# Antibody variants against a phage tail assembly protein

Target, phage tail assembly protein: MNTGERIKLNFPIEYDGVPIADIALRRPTVGDHLAVQKSAGTDAEREIRLIANLAELPPAAIHQLDMKDYAQLQKVLGGFLQ

Starting antibody Fv, with heavy (HC) and light (LC) chains each numbered sequentially: VH: QVQLQESGPGLVKPSETLSLTCTVSGFSISSYILHWVRQAPGKGLEWLGVRAGGGNTKYNTPFTSRLTISVDTSKNQFSLKLSSVTAADTAVYYCARSNDGAFDHWGQGTLVTVSS VL: EIVLTQSPDFQSVTPKEKVTITCRASQSVSSRLHWYQQKPDQSPKLLIKHASTLASGIPSRFSGSGSGTDFTLTINSLEAEDAATYYCQQNYNNPLTFGQGTKLEIK

Backbone model:
């Protein structure tokens, strides 16, 4: 049943009244990849949208993350492919 | 064509559990933050709580022991359970979508009356 | 908890006049203060976000100002359809809170 990873944030955030201390990323499907490739923007913007979809959070919440925490999310995302 | 629609029983007996569902269309429930807000007849607006992805939750203080908010992303549904209700819980219940702190879309609201 | 106190509670106003509604916060909310209009038997509708930004589709006769603790909603030339109850709301601290409302009537 555990189809993803839960990441504890070094720097918790609050977005729209929601305290966020950890992020649960589900494993990406080909459909998740296609959904973000339809959108315009840079590769970084597409990656943020993918991570947001996998975390079930708005992209604006991902924008608030400390870069250390975002780098950890990138590492987890890359790890799903290995 | 963002749309939010509340549904559930209009009458609930005291001490029982009030249960409501908000069904959304025109956006993915995982891409926005949804809240529950209520309004007693003739009174103002009262924020009940919020739940986001990963189980991240915040409830207004008077409701922390009685309120459960849940999300079913596969059905685009956002639900509320409020236990041990009294007449004071009679209100119109709204689901609302926030964007950077402002509630930019609201459901039509559903009246729940708590009466024996 | 941040208390938002609106003034006045009720106002009866002639069409074409300028209307001012205030919202005072019990502590600073920076610019995280929003305004809603609610007509009888309807859901609230967002008018102003972040103190001064007009929401999509809202007529330019509506404007907002203020920061910190004192906020103002202004209707520069009142129209008959503006008869409603107006609420301020803050999202600076949990719990999110609303003002008690200001009811506008048209003479």
């Amino acid at each position: 049943m555990n189809t993803g990873e839960r990441i504890k944030l070094n720097f918790p955030i609050e977005y729209d009244g929601v305290p966020i201390a950890d992020i649960a990323l589900r494993r990406p499907t080909v459909g998740d990849h296609l959904a973000v490739q339809k959108s315009a923007g840079t590769d970084a913007e597409r990656e943020i949208r993918l991570i947001a979809n996998l975390a079930e959070l708005p992209p604006a919440a991902i924008h608030q993350l400390d870069m250390k925490d975002y780098a950890q999310l990138q590492k987890v995302l890359g790890g799903f492919l290995q | 064509q963002v749309q939010l629609q509340e549904s559930g029983p209009g009458l609930v007996k005291p001490s029982e559990t009030l249960s409501l569902t908000c069904t959304v269309s025109g956006f993915s429930i995982s891409s926005y933050i949804l809240h529950w807000v209520r309004q007693a007849p003739g009174k103002g607006l009262e924020w009940l709580g919020v739940r986001a992805g990963g189980g991240n939750t915040k409830y207004n203080t008077p409701f922390t022991s009685r309120l459960t908010i849940s999300v079913d992303t596969s059905k685009n549904q956002f639900s509320l359970k409020l236990s041990s209700v009294t007449a004071a819980d009679t209100a119109v219940y709204y689901c609302a979508r926030s964007n950077d702190g402002a509630f930019d879309h609201w459901g039509q609201g559903t009246l729940v009356t708590v009466s024996s | 908890e941040i208390v938002l106190t609106q003034s006045p509670d009720f106002q009866s106003v002639t069409p074409k006049e300028k209307v001012t509604i205030t919202c005072r916060a019990s502590q600073s909310v920076s610019s995280r203060l929003h305004w809603y209009q609610q007509k009888p038997d309807q859901s609230p509708k967002l008018l102003i976000k972040h103190a001064s930004t007009l929401a999509s589709g809202i007529p330019s006769r509506f404007s907002g100002s203020g920061s910190g603790t004192d906020f103002t909603l202004t209707i520069n030339s009142l129209e008959a359809e503006d008869a409603a109850t107006y609420y301020c709301q803050q999202n600076y601290n949990n719990p999110l809170t609303f003002g008690q409302g200001t009811k506008l009537e048209i003479k």

All structures and effects on binding below are a prediction model's plausible guesses, and none was measured.

## HC S31->G/A52->D

HC S31, in CDR-H1, grazed target P58 and P59, while HC A52, in CDR-H2, rested against target V18. Carrying S31->G/A52->D, the binder was predicted to attach far less firmly, and the starting design was retained.

No reliable binding arrangement emerged. A carboxylate beside a hydrophobic valine may be costly, and glycine may loosen a loop, but neither change was tested alone.

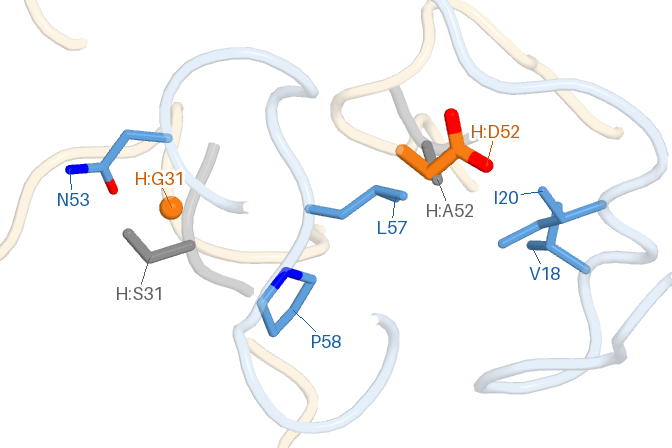
HC S31->G/A52->D, with old side chains in gray, new ones in orange and target V18, I20, N53, L57 and P58 in blue. Throughout, dashed lines are the polar contacts of just the one model drawn; the text counts only contacts that most of the models share.

## HC A52->L

This variant replaced only the alanine beside target V18. With A52->L applied, predicted binding was reduced, and the change was dropped.

The complex again could not be modelled with confidence. Since leucine is nonpolar like alanine, the likely problem was lack of room, which could also apply to aspartate.

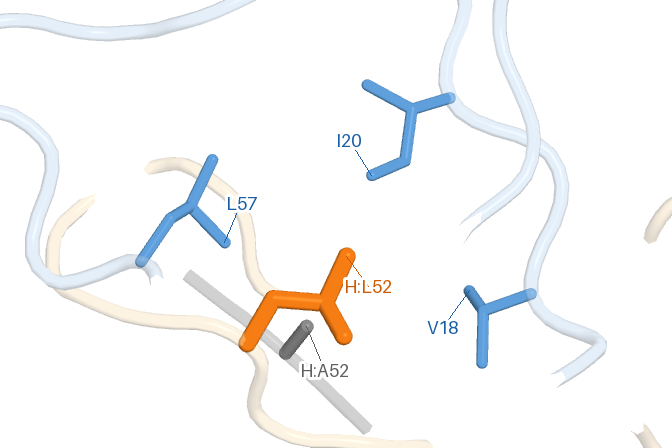
HC A52->L near target V18, I20 and L57.

## LC L96->W

LC L96, in CDR-L3, had no consistent contact with the target. L96->W seemed to help modelled binding greatly, and this variant became the best design so far.

The tryptophan lay against target G17 and V18, suggesting that its broad ring reached a surface leucine could not. Elsewhere, HC R51 gained a salt bridge to target E56, and HC N56 gained hydrogen bonds to the backbone of target A21 and D22. HC V50 and A52 left target V18, and HC D100 no longer sat near the like charge of target D16.

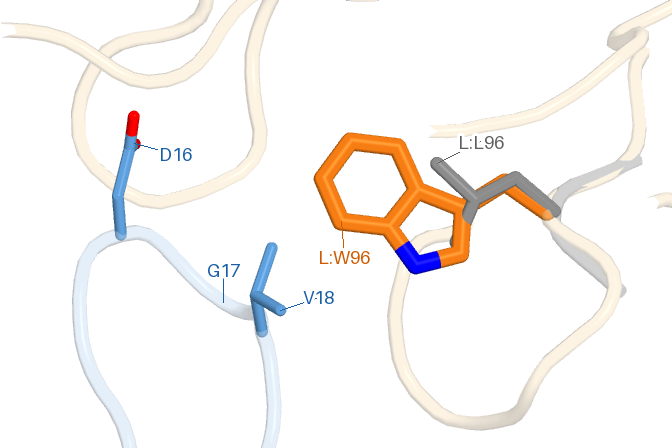
LC L96->W near target D16, G17 and V18, with the old binder overlaid on the new pose.

## HC Y32->V/LC N94->V

HC Y32, in CDR-H1, only brushed target P58, as LC N94, in CDR-L3, did target P19. For predicted binding, the pair of valines was harmful and was not kept.

HC V32 stayed marginal, LC V94 settled against target P19, and HC V50 regained target V18. The added packing may not have repaid the loss of an aromatic ring or a polar amide, but the two effects could not be separated.

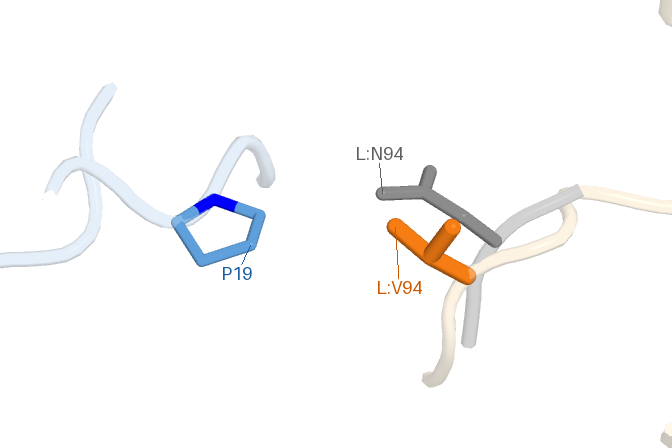
LC N94->V beside target P19.

## LC R32->L

LC R32, in CDR-L1, formed a salt bridge with target E14. Compared with the best design so far, the R32->L variant ranked far lower for computed binding and was set aside.

Leucine found no lasting partner. HC I33 also lost its contact with target D16, while HC D100 again approached that acidic residue. Removing a positive charge near two target carboxylates probably contributed to the decline.

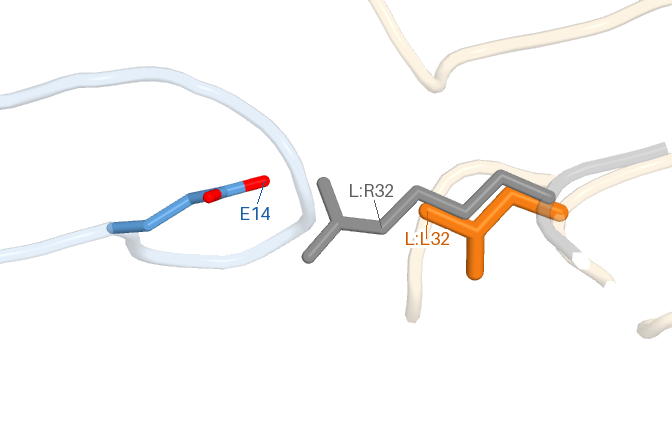
LC R32->L beside target E14.

## HC N56->Y

HC N56, in CDR-H2, touched target I20 and hydrogen-bonded to the backbone of target A21 and D22. Variant N56->Y showed a large loss in predicted affinity and was rejected.

Its placement on the target was uncertain. A compact amide can both donate and accept backbone hydrogen bonds, and the much longer tyrosine presumably could not reproduce that geometry.

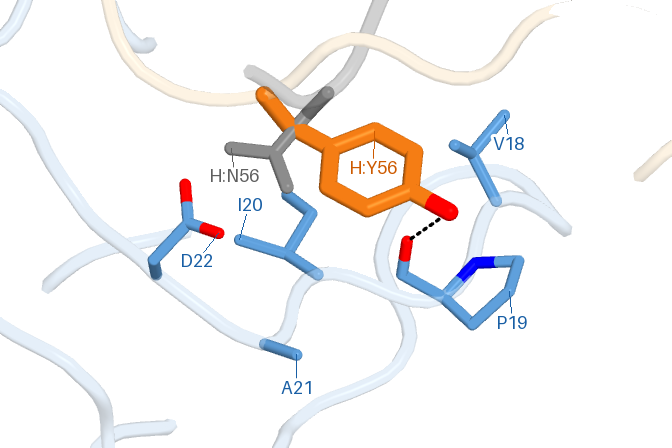
HC N56->Y along target V18 through D22.

## HC G53->S

HC G53, in CDR-H2, shared a backbone-to-backbone hydrogen bond with target E56. Carrying G53->S, the binder was expected to attach more firmly, and the change was kept alongside LC W96.

The binder shifted, bringing HC S53 and S30 against target E56, and HC V50 and A52 against target V18. It gave up the salt bridges of HC R51 and LC R32, and the bond from HC N56 to target A21. The benefit may have come from the overall fit, which evidently did not require either bridge.

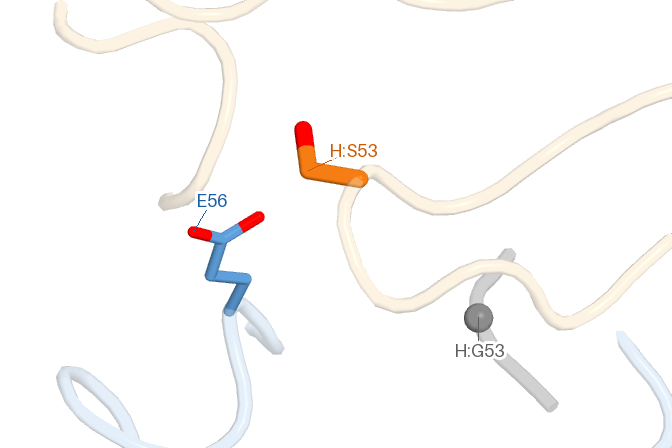
HC G53->S beside target E56, with the old binder overlaid on the new pose.

## HC I33->L

HC I33, in CDR-H1, nestled among target Y15, D16, V18 and P58. With I33->L applied, modelled binding was reduced, so isoleucine stayed.

Leucine reached the same residues, although HC A52 lost touch with target V18. The contacts explained little, but isoleucine's branching may have matched this surface more closely.

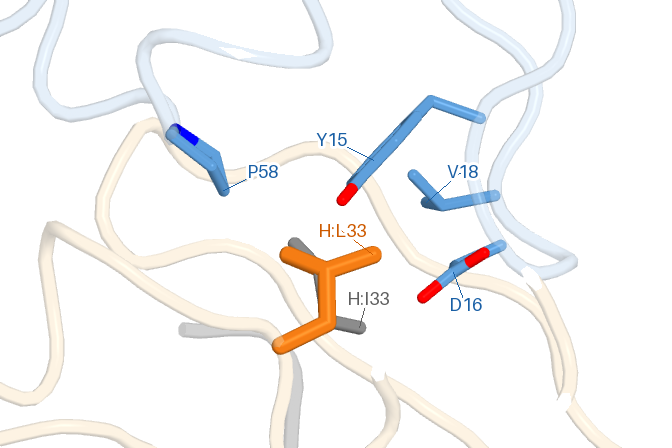
HC I33->L among target Y15, D16, V18 and P58.

## HC D100->Y

HC D100, in CDR-H3, hydrogen-bonded through its backbone to target D16, with the two negative side chains close together. D100->Y seemed not to matter much for predicted binding and was not adopted.

Tyrosine preserved the bond, removed the like charge and leaned on target Y15 and A60. Why this brought no gain was unclear, though the backbone bond may have been the position's main contribution.

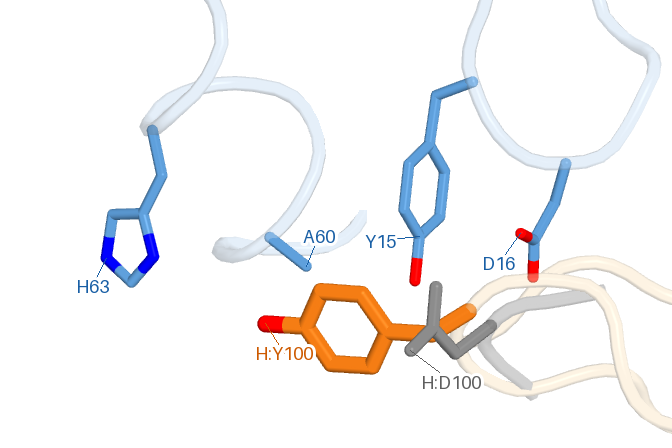
HC D100->Y near target Y15, D16, A60 and H63.

## HC I33->Y

Here an aromatic ring replaced the isoleucine contacting target Y15, D16, V18 and P58. For computed binding, I33->Y was very harmful and was discarded.

Tyrosine kept those neighbors, and some contacts formed elsewhere, but HC S30, S53 and G54 all lost their hold on target E56. The bulkier ring probably pushed that part of the interface apart.

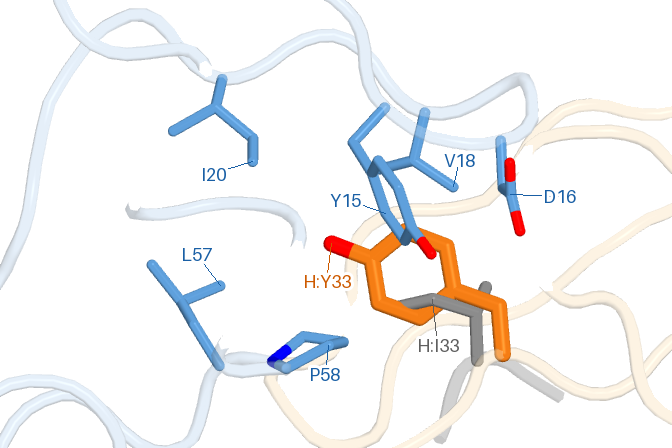
HC I33->Y among target Y15, D16, V18, I20, L57 and P58.

## HC S30->M/N99->G

HC S30, in CDR-H1, lay against target E56, and HC N99, in CDR-H3, scarcely reached target D16. Against the best design so far, the S30->M/N99->G variant ranked about equally for predicted binding and was not carried forward.

Methionine added a contact with target N53, glycine remained peripheral, and HC D100 was no longer close to the charge of target D16. Both positions may have been tolerant, or the effects may have cancelled.

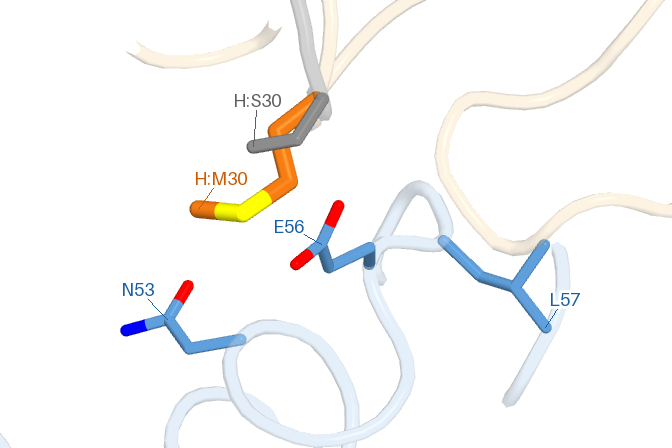
HC S30->M near target N53, E56 and L57.

## HC S31->F

HC S31 made only glancing contact with target P58. Variant S31->F showed essentially no change in modelled affinity, and serine remained.

The ring merely skimmed target N53, P58 and P59, while HC S30 lost target E56. Extra hydrophobic surface presumably offered little without close packing.

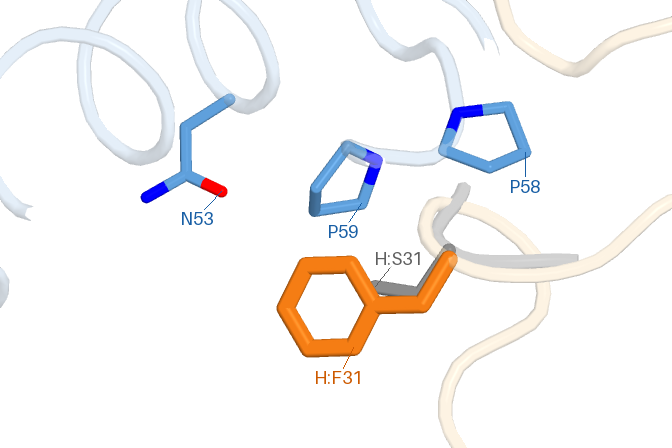
HC S31->F near target N53, P58 and P59.

## HC N56->L

HC N56 now lay against target V18 and I20 and hydrogen-bonded to the backbone of target D22. Carrying N56->L, the binder was predicted to attach far less firmly, so asparagine was retained.

No dependable pose was obtained. Leucine is close to asparagine in size but its side chain cannot hydrogen-bond, which pointed to the amide as the important feature.

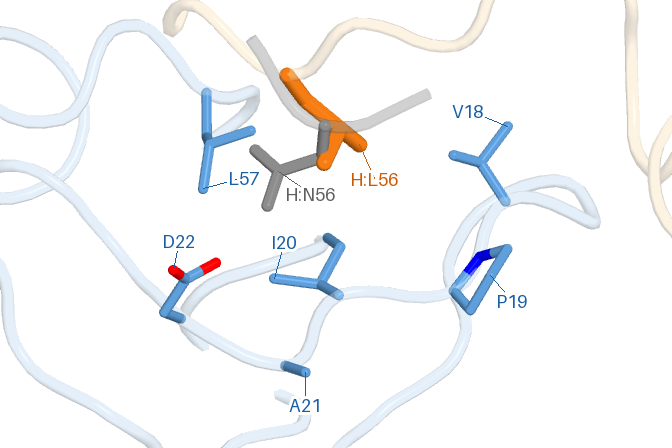
HC N56->L near target V18 through D22 and L57.

## HC S31->L/LC Y92->K

HC S31 still just grazed target P58, and LC Y92, in CDR-L3, had no stable target contact. With both changes applied, predicted binding was enhanced, and this became the best design so far.

HC L31 packed against A52 in a target helix, and HC S30 gained a backbone-to-backbone hydrogen bond with target L57. HC A52 and S53 lost their contacts with target V18 and E56, respectively. LC K92 did not engage the target, but could have acted through its charge, so the gain could not be assigned to leucine alone.

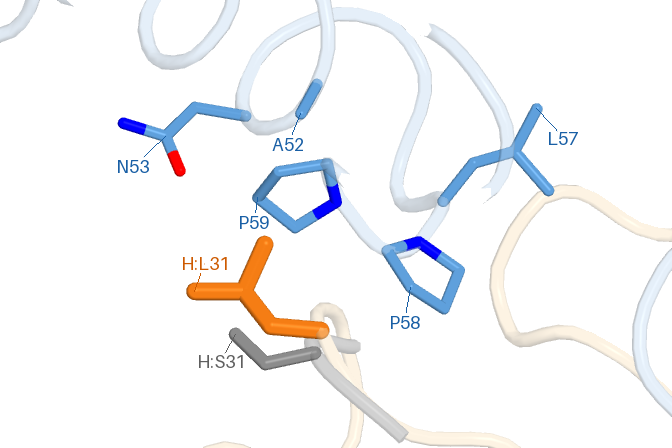
HC S31->L near target A52, N53, L57, P58 and P59.

## HC V50->I

HC V50, in CDR-H2, sat against target G17 and V18. V50->I seemed to hurt modelled binding severely and was dropped.

Isoleucine held target V18 but lost G17, and the bond between HC S30 and target L57 disappeared. In a snug site, even one extra carbon may have been enough to unseat the binder.

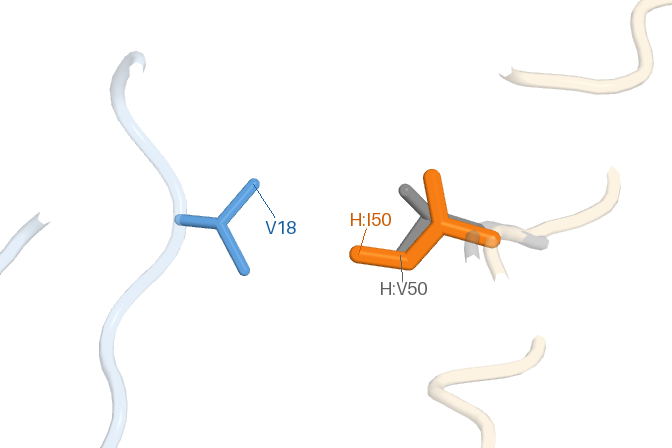
HC V50->I beside target V18, with the old binder overlaid on the new pose.

## HC N56->L/LC N94->L

HC N56 touched target V18 and I20 and bonded to the D22 backbone. LC N94 now rested on target G17, hydrogen-bonding to its backbone and to target E14. The double-leucine variant showed a large loss in computed affinity and was not kept.

In a shifted pose, HC L56 met target D22 and LC L94 met target P19, with the amide hydrogen bonds gone. LC R32 regained its salt bridge, but HC S30 lost target E56 and L57, and HC I33 lost target P58. Because HC N56->L had been very damaging alone, the part played by LC N94->L remained uncertain.

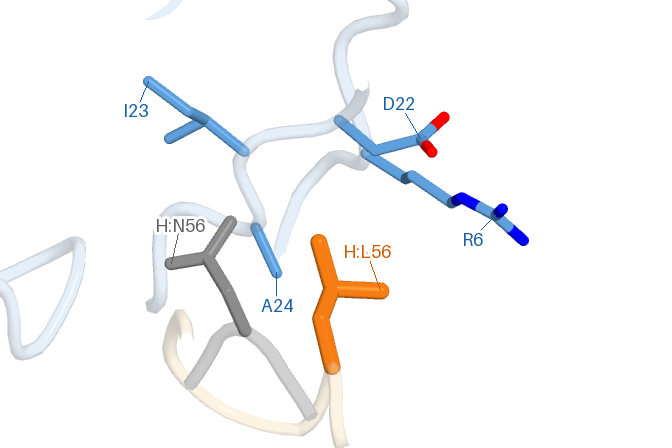
HC N56->L near target R6, D22, I23 and A24, with the old binder overlaid on the new pose.

## The resulting design

The best design overall combined HC S31->L/G53->S with LC Y92->K/L96->W and was predicted to bind far better than the start.

Its sequence: VH: QVQLQESGPGLVKPSETLSLTCTVSGFSISLYILHWVRQAPGKGLEWLGVRASGGNTKYNTPFTSRLTISVDTSKNQFSLKLSSVTAADTAVYYCARSNDGAFDHWGQGTLVTVSS VL: EIVLTQSPDFQSVTPKEKVTITCRASQSVSSRLHWYQQKPDQSPKLLIKHASTLASGIPSRFSGSGSGTDFTLTINSLEAEDAATYYCQQNKNNPWTFGQGTKLEIK

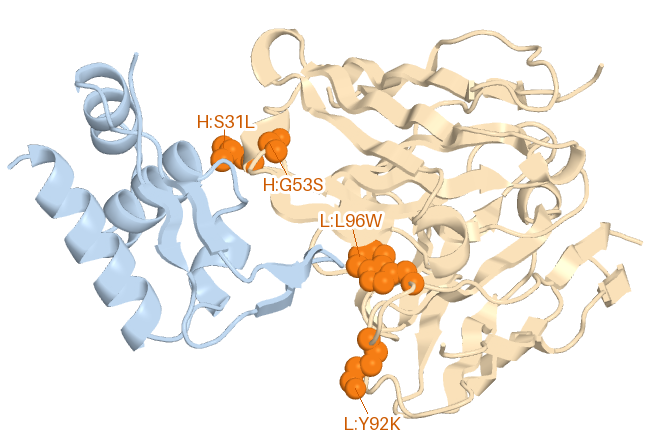
The whole final complex, with the target pale blue, the binder pale orange and side chains that differ from the start as orange spheres.

## What this target wants from a binder

The predictions favored a binder that gripped two target stretches, E14 to D22 and A52 to P58. Around target G17 and V18, they preferred a large aromatic at LC 96, but closely sized nonpolar residues on the heavy chain: isoleucine at HC 33, valine at HC 50 and alanine at HC 52.

They also favored a compact amide at HC 56 for the target backbone and arginine at LC 32 near target E14, although its salt bridge came and went. CDR-H3 held target D16 through HC S98 and the backbone of HC 100 and 101. Serine was preferred to glycine at HC 53, while support for HC L31, LC K92 and LC N94 came only from paired changes.

The changes to avoid, on these predictions, were added bulk at HC 33, 50 or 52, altered branching at HC 33, and hydrophobic replacements for HC N56 or LC R32.